An arginine stood out on one helix of the target, an AcrR family transcriptional regulator from Nitrospirillum, with an aspartate and a leucine of the 67-residue starting minibinder resting against it.

Target sequence: MVGNSRPDRPASPRPAPRKRPRQARSRALVDAILDATARVLVRDGYAALTTNAVATMAGVSIGSLYQYFPNRDALVLALRERHSRQMHALIVAQMAGEEPGLAIMIARTIRAAMQAHRLEPALHKVLATEAAHLETHHEKDETEGLLHALLERYALGAHAVVTVPDLRVATFVVGRMAHALIHAAVIDPPPGVDPDLLEGETVRAVMAYLTAGRDAA

Starting binder: MSKAIAELLLSKIDKDSIKPGNVYEIDVLSFTAEDTGLEVSEDMEPVYEDDDFVIYYYDLSLYLEKK

The predicted pose of the binder on its target:
Amino acid sequence: MVGNSRPDRPASPRPAPRKRPRQARSRALVDAILDATARVLVRDGYAALTTNAVATMAGVSIGSLYQYFPNRDALVLALRERHSRQMHALIVAQMAGEEPGLAIMIARTIRAAMQAHRLEPALHKVLATEAAHLETHHEKDETEGLLHALLERYALGAHAVVTVPDLRVATFVVGRMAHALIHAAVIDPPPGVDPDLLEGETVRAVMAYLTAGRDAA
Amino acid sequence: MSKAIAELLLSKIDKDSIKPGNVYEIDVLSFTAEDTGLEVSEDMEPVYEDDDFVIYYYDLSLYLEKK
Repeated sequence: MVGNSRPDRPASPRPAPRKRPRQARSRALVDAILDATARVLVRDGYAALTTNAVATMAGVSIGSLYQYFPNRDALVLALRERHSRQMHALIVAQMAGEEPGLAIMIARTIRAAMQAHRLEPALHKVLATEAAHLETHHEKDETEGLLHALLERYALGAHAVVTVPDLRVATFVVGRMAHALIHAAVIDPPPGVDPDLLEGETVRAVMAYLTAGRDAA
Repeated sequence: MSKAIAELLLSKIDKDSIKPGNVYEIDVLSFTAEDTGLEVSEDMEPVYEDDDFVIYYYDLSLYLEKK
């Protein structure tokens, strides 16, 4: 019985597609389906999203869609993963110039992250609110992985200005602090607060945390 | 793209699996490179280049080519 098939899992926090893309044509088809999913999700909301509506929007047969995505939550999860990859790709692509000191690097990263949150704000909002229950395990770990590697470079490299006692804990603190403030600044800003001021204060808070031990002597 | 971030990405990706002339999509969250079956096009913006590799940004994604 083992063959090439396995049972689909019941509805769970992290459903996975039944088939992963393996070639350029499959990749193009999956992207078209996910583009359509994004458009239908923004138009109709999560509760009204259906695989038939997505197939119609993408111009594909429902059978082709099911080869890759067994249900609508698999579509939304895959879209969430792609959205996260695209936001991070934009962040790293926009950070230019020679290796700066830590303060400049943090400021550029936070600005790029704020710009990435504005890339598709309606999609981001729907994913963050109506589809929040579909968070991926990889999404959280991978985000902290990149930030951890960046902080390690500044803790151990020629710059050597990061003074926190535990880099993994520092990565968690910085990641949560920056994410909460960036999200608030873009999606749910405090009334009457200048976004540029909030960006600058986020940078200041992160820097104060990362370098606090240098001034404690 | 900063040199520091490009070097970090390239240090984590399995460079031995990258074939010259092929175009791979970089996943910066998992540090993987997946063969796309695409060819480099004039629409792809180079954002990093060293002696061995070019990284492009195109259509919200990062791509890697080995020279």

Every structure and outcome here came from computation, and none was measured at the bench.

## Candidate 1: E25G and E34G

Two binder strand glutamates became glycine: E25, which formed a salt bridge with target R27, and E34, which had no lasting partner. The modelled interaction got much weaker, and no reliable pose emerged. Losing the charge pair or loosening the strands could have been responsible.

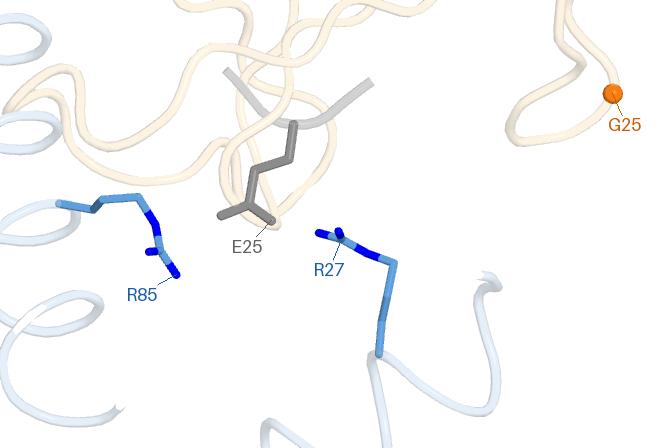
E25G overlaid on the earlier pose, with the old side chain gray, the new one orange and target R27 and R85 blue. Here and below, any dashes link polar atoms that lie close in one sampled model; the description keeps to bonds found in a majority of the models.

## Candidate 2: L29S

Serine replaced binder L29, a loop residue nestled against target S84, R85, H88, E142 and T143. This edit alone was predicted to destabilize the complex severely. The binder could not be placed with confidence, suggesting that leucine's nonpolar bulk helped anchor it.

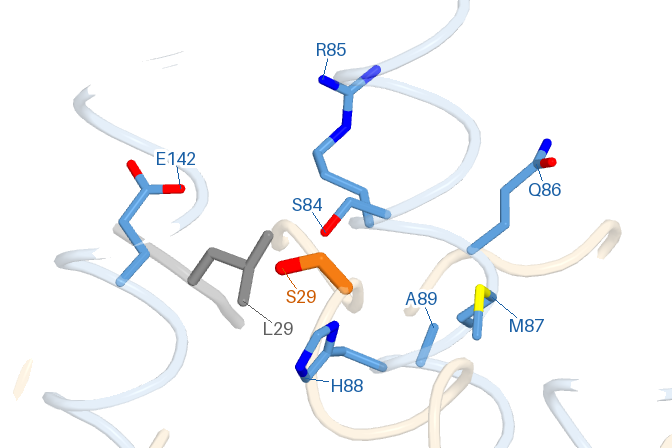
L29S overlaid on the earlier pose, near target S84, R85, H88 and E142.

## Candidate 3: K3H

In the binder's first helix, K3 only grazed target G97. With histidine there, predicted binding was essentially unchanged, and the edit was not kept. H3 found no steady partner, as might be expected at the interface's edge.

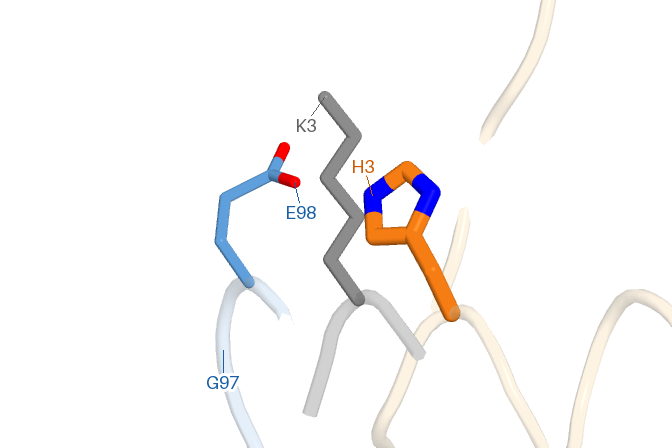
K3H beside target G97 and E98.

## Candidate 4: A4G and L29E

These edits altered binder A4, a helix residue touching target R153, and L29, which lay against target S84, R85 and H88. Predicted binding diminished sharply, leaving no trustworthy pose. A carboxylate probably suited the leucine's niche poorly, although glycine may also have loosened the helix.

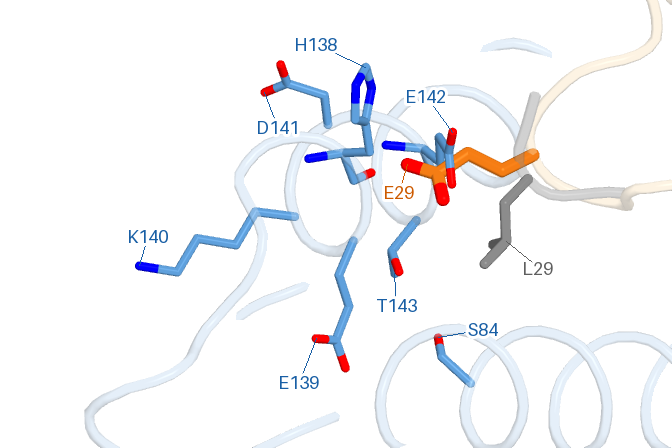
L29E overlaid on the earlier pose, near target S84, E142 and T143.

## Candidate 5: G37L and L62I

Binder loop residue G37 had brushed target A24, while strand residue L62 rested on target A89 and V92. Together the edits weakened the modelled interaction. I62 kept the same partners, L37 met target R20 and Q23, and the pose moved. Added bulk in the loop may have displaced the binder, but neither edit was tested alone.

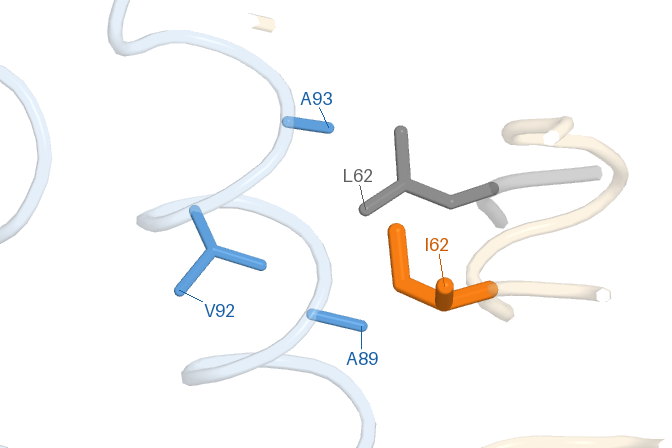
L62I with target A89, V92 and A93.

## Candidate 6: S61D

Aspartate replaced binder S61, a strand residue in marginal contact with target A89. The edit was predicted to stabilize the complex, and this candidate became the working design. D61 formed a salt bridge with target R85 and both hydrogen-bonded to and leaned on Q86. Its carboxylate apparently engaged polar groups that serine had left unused.

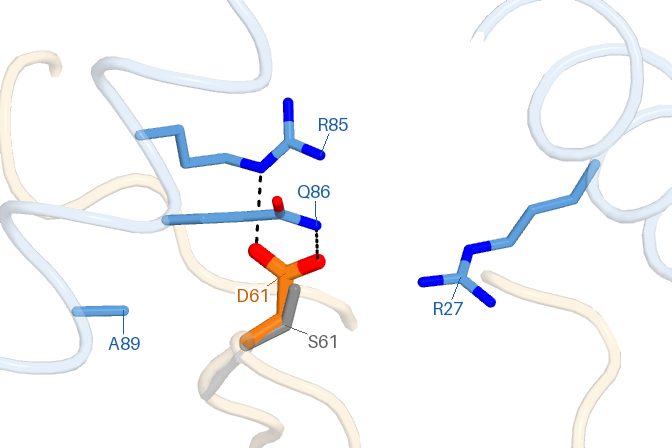
S61D near target R27, R85, Q86 and A89, with the old binder overlaid on the new pose.

## Candidate 7: D27N and S30G

Binder D27 lay on a strand against target R85, and loop residue S30 had no consistent contact. The modelled interaction became far weaker. N27 still touched R85 and G30 remained unengaged, but the binder shifted, losing contacts with target L146 and A89 and the hydrogen bond to Q86. Either the missing negative charge or a floppier loop could explain this.

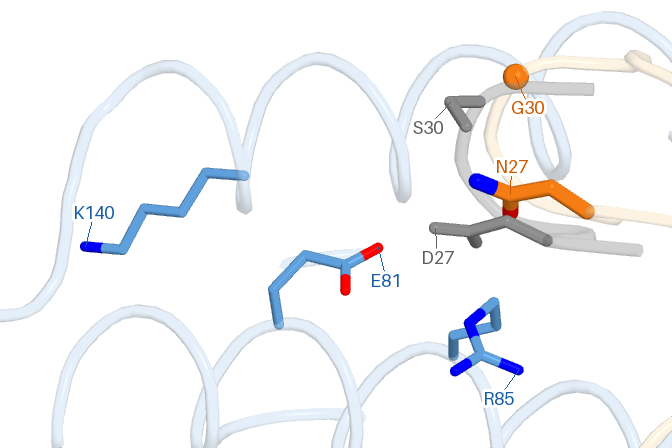
D27N and S30G with target E81, R85 and K140.

## Candidate 8: T36D

This edit put an acid at binder T36, a loop residue resting against target R27. It was predicted to diminish binding. D36 did form a salt bridge with R27, but the pose changed, so the charge pair may have come at the expense of the overall fit.

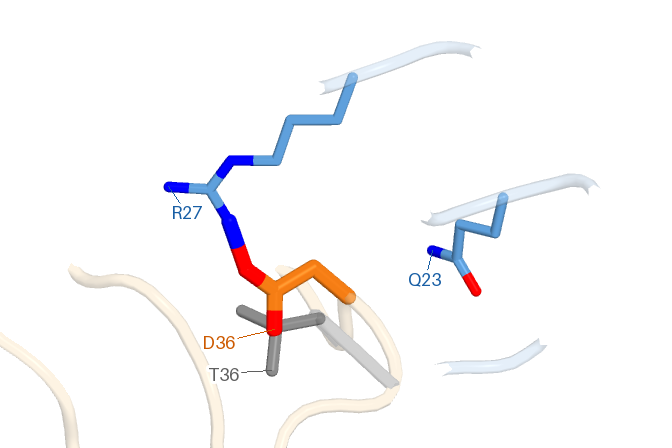
T36D near target Q23 and R27, with the old binder overlaid on the new pose.

## Candidate 9: D61Q

Glutamine replaced binder D61, the partner of target R85 and Q86. The modelled complex was less stable. Q61 merely skimmed those residues and A89, without the salt bridge or hydrogen bond. Since serine had also done worse than aspartate, polarity alone seemed insufficient here.

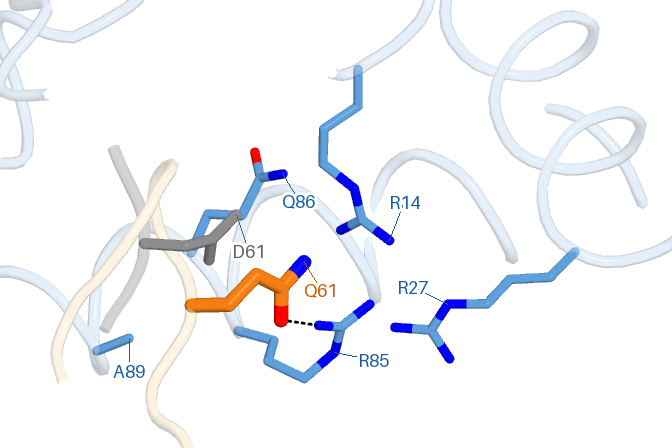
D61Q with target R85, Q86 and A89.

## Candidate 10: T36G

Removing the side chain of binder T36 took away the group that lay against target R27. The modelled interaction weakened. G36 lightly touched target K19 and Q23, and its neighbors gained contacts in a shifted pose, but binder L8 left target L146. Both replacements of T36 moved the binder, suggesting that threonine helped set its position.

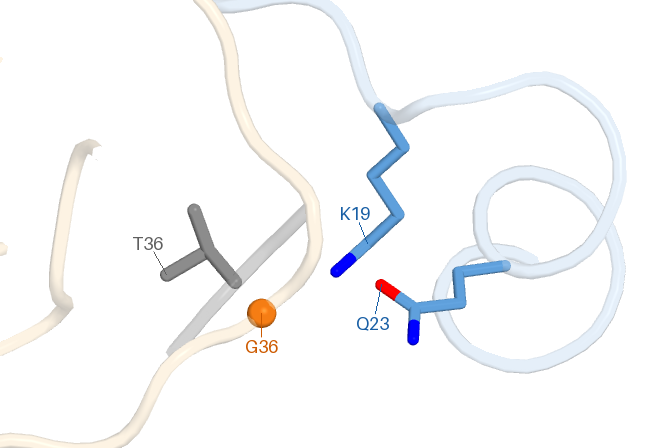
T36G near target K19 and Q23, with the old binder overlaid on the new pose.

## Candidate 11: L8I and N22D

Binder helix residue L8 sat on target L146, A149 and L150, while loop residue N22 just reached target R20. The pair was predicted to boost binding, and both edits joined S61D in the working design. Each residue kept the same partners, so the contacts did not explain the gain. A better nonpolar fit and longer-range attraction to R20 were both plausible.

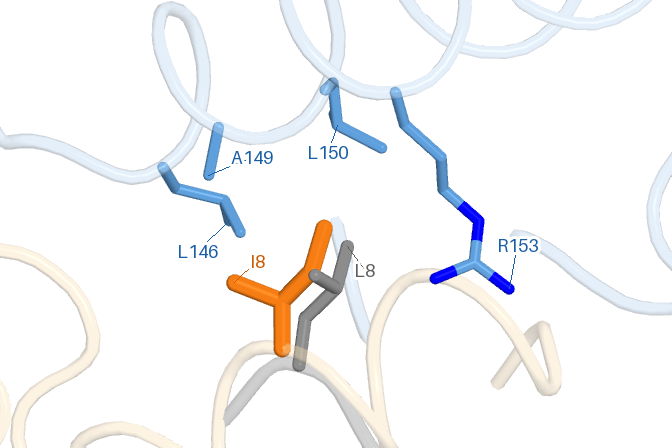
L8I with target L146, A149, L150 and R153.

## Candidate 12: S2D and L60N

Both edits fell in binder loops, where S2 shared a backbone hydrogen bond with target M95 and L60 leaned on target Q86. The modelled interaction got stronger, and both were carried forward. D2 kept the backbone bond, settled against M95 and formed a salt bridge with target R108, while N60 stayed on Q86. Binder K3 gained a backbone bond to target G97 as binder M1 lost one to target A93. The new charge pair was a likely contributor, though it was never isolated.

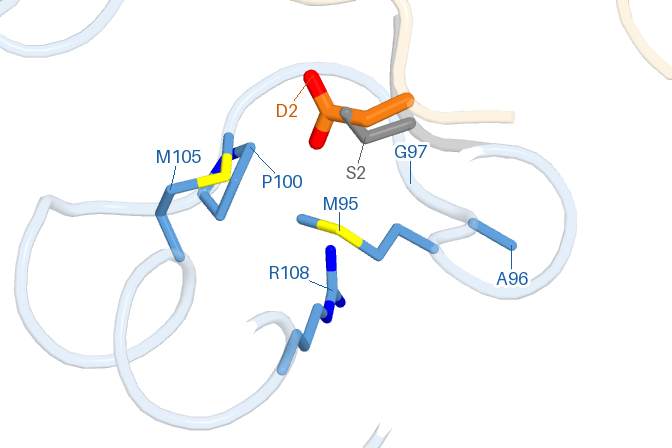
S2D with target M95, G97 and R108.

## Candidate 13: L29G and Y57L

In the working design, L29 contacted target S84 and H88, and strand residue Y57 covered target A89, L90 and A93. Shrinking both was predicted to destabilize the complex greatly. Neither replacement held a steady contact, and the pose shifted, costing the salt bridge between binder D35 and target R20. Two neighboring anchors had probably gone at once.

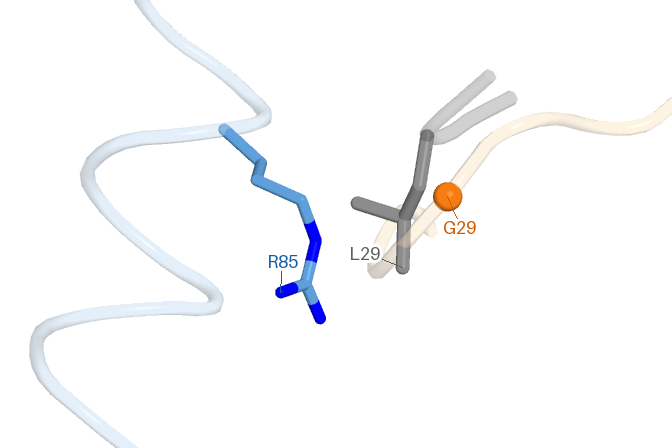
L29G near target R85, with the old binder overlaid on the new pose.

## Candidate 14: A4L and L29G

Binder A4, against target R153, was enlarged, while L29 gave up the side chain that met target S84 and H88. Predicted binding fell. L4 reached target E99, L150, R153 and Y154, but G29 made no lasting contact. The broader helix packing apparently could not make up for the missing leucine.

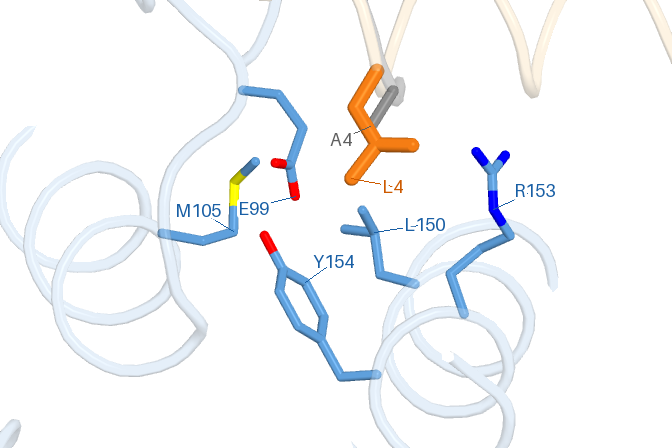
A4L with target E99, L150, R153 and Y154.

## Candidate 15: L29G and S30K

Glycine again replaced binder L29 beside target S84 and H88, now with lysine at the previously unengaged S30. The result was a weaker modelled interaction. K30 formed a salt bridge with target E81 and lay against E142, while G29 scarcely reached H88 and E142. The new charge pair seemed an inadequate substitute for leucine's packing.

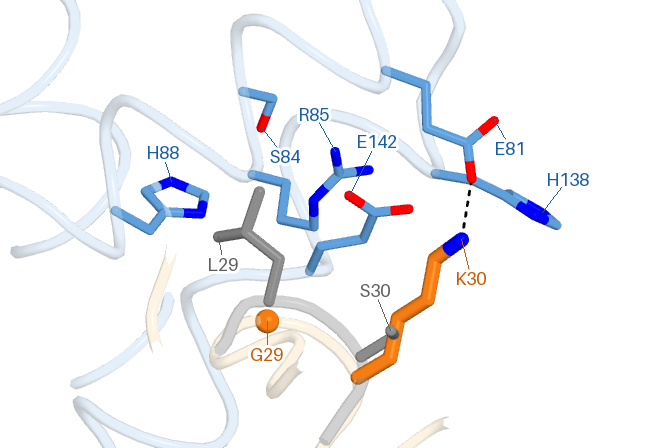
L29G and S30K with target E81, S84, H88 and E142.

## What the predictions favored

The best design was candidate 12, carrying S2D, L8I, N22D, L60N and S61D. Its interface was modelled with confidence, and its predicted binding was far stronger than the start's.

Final binder: MDKAIAEILLSKIDKDSIKPGDVYEIDVLSFTAEDTGLEVSEDMEPVYEDDDFVIYYYDNDLYLEKK

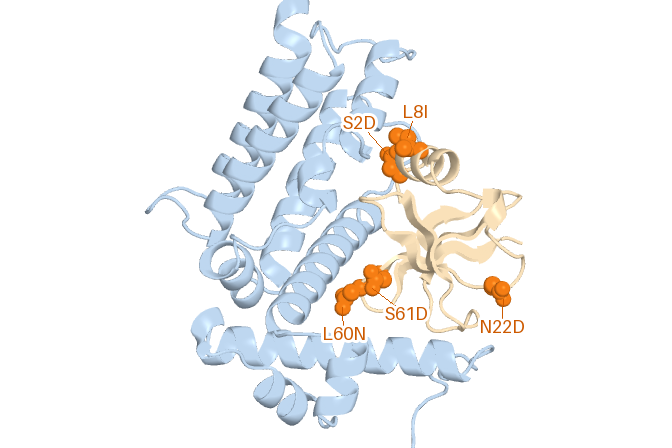
The whole final complex, with the target pale blue, the binder pale orange and side chains changed from the start as orange spheres.

The predictions favored nonpolar packing along the target's helices. Binder L29, on target S84 and H88, had the best support, since every candidate lacking it fared worse. In the final model, binder I5, I8 and F31 covered the patch around target L146, while aromatic Y57 and aliphatic L62 covered that around target A89, although none of these was tested singly.

Around this core, the predictions favored acids facing the target's basic residues. Binder D61, against target R85 and Q86, was the clearest case. Paired edits gave less direct support for binder D2 by target R108, E25 by target R27, D27 by target R85, and D22, which bridged to target K19 and R20 in the final model.

The predictions argued against small or polar residues at binder position 29, serine or glutamine at 61, and aspartate or glycine in place of T36. Every candidate that introduced glycine lost ground, though usually alongside another edit. New salt bridges accompanied gains only where the pose and the leucine anchor were preserved.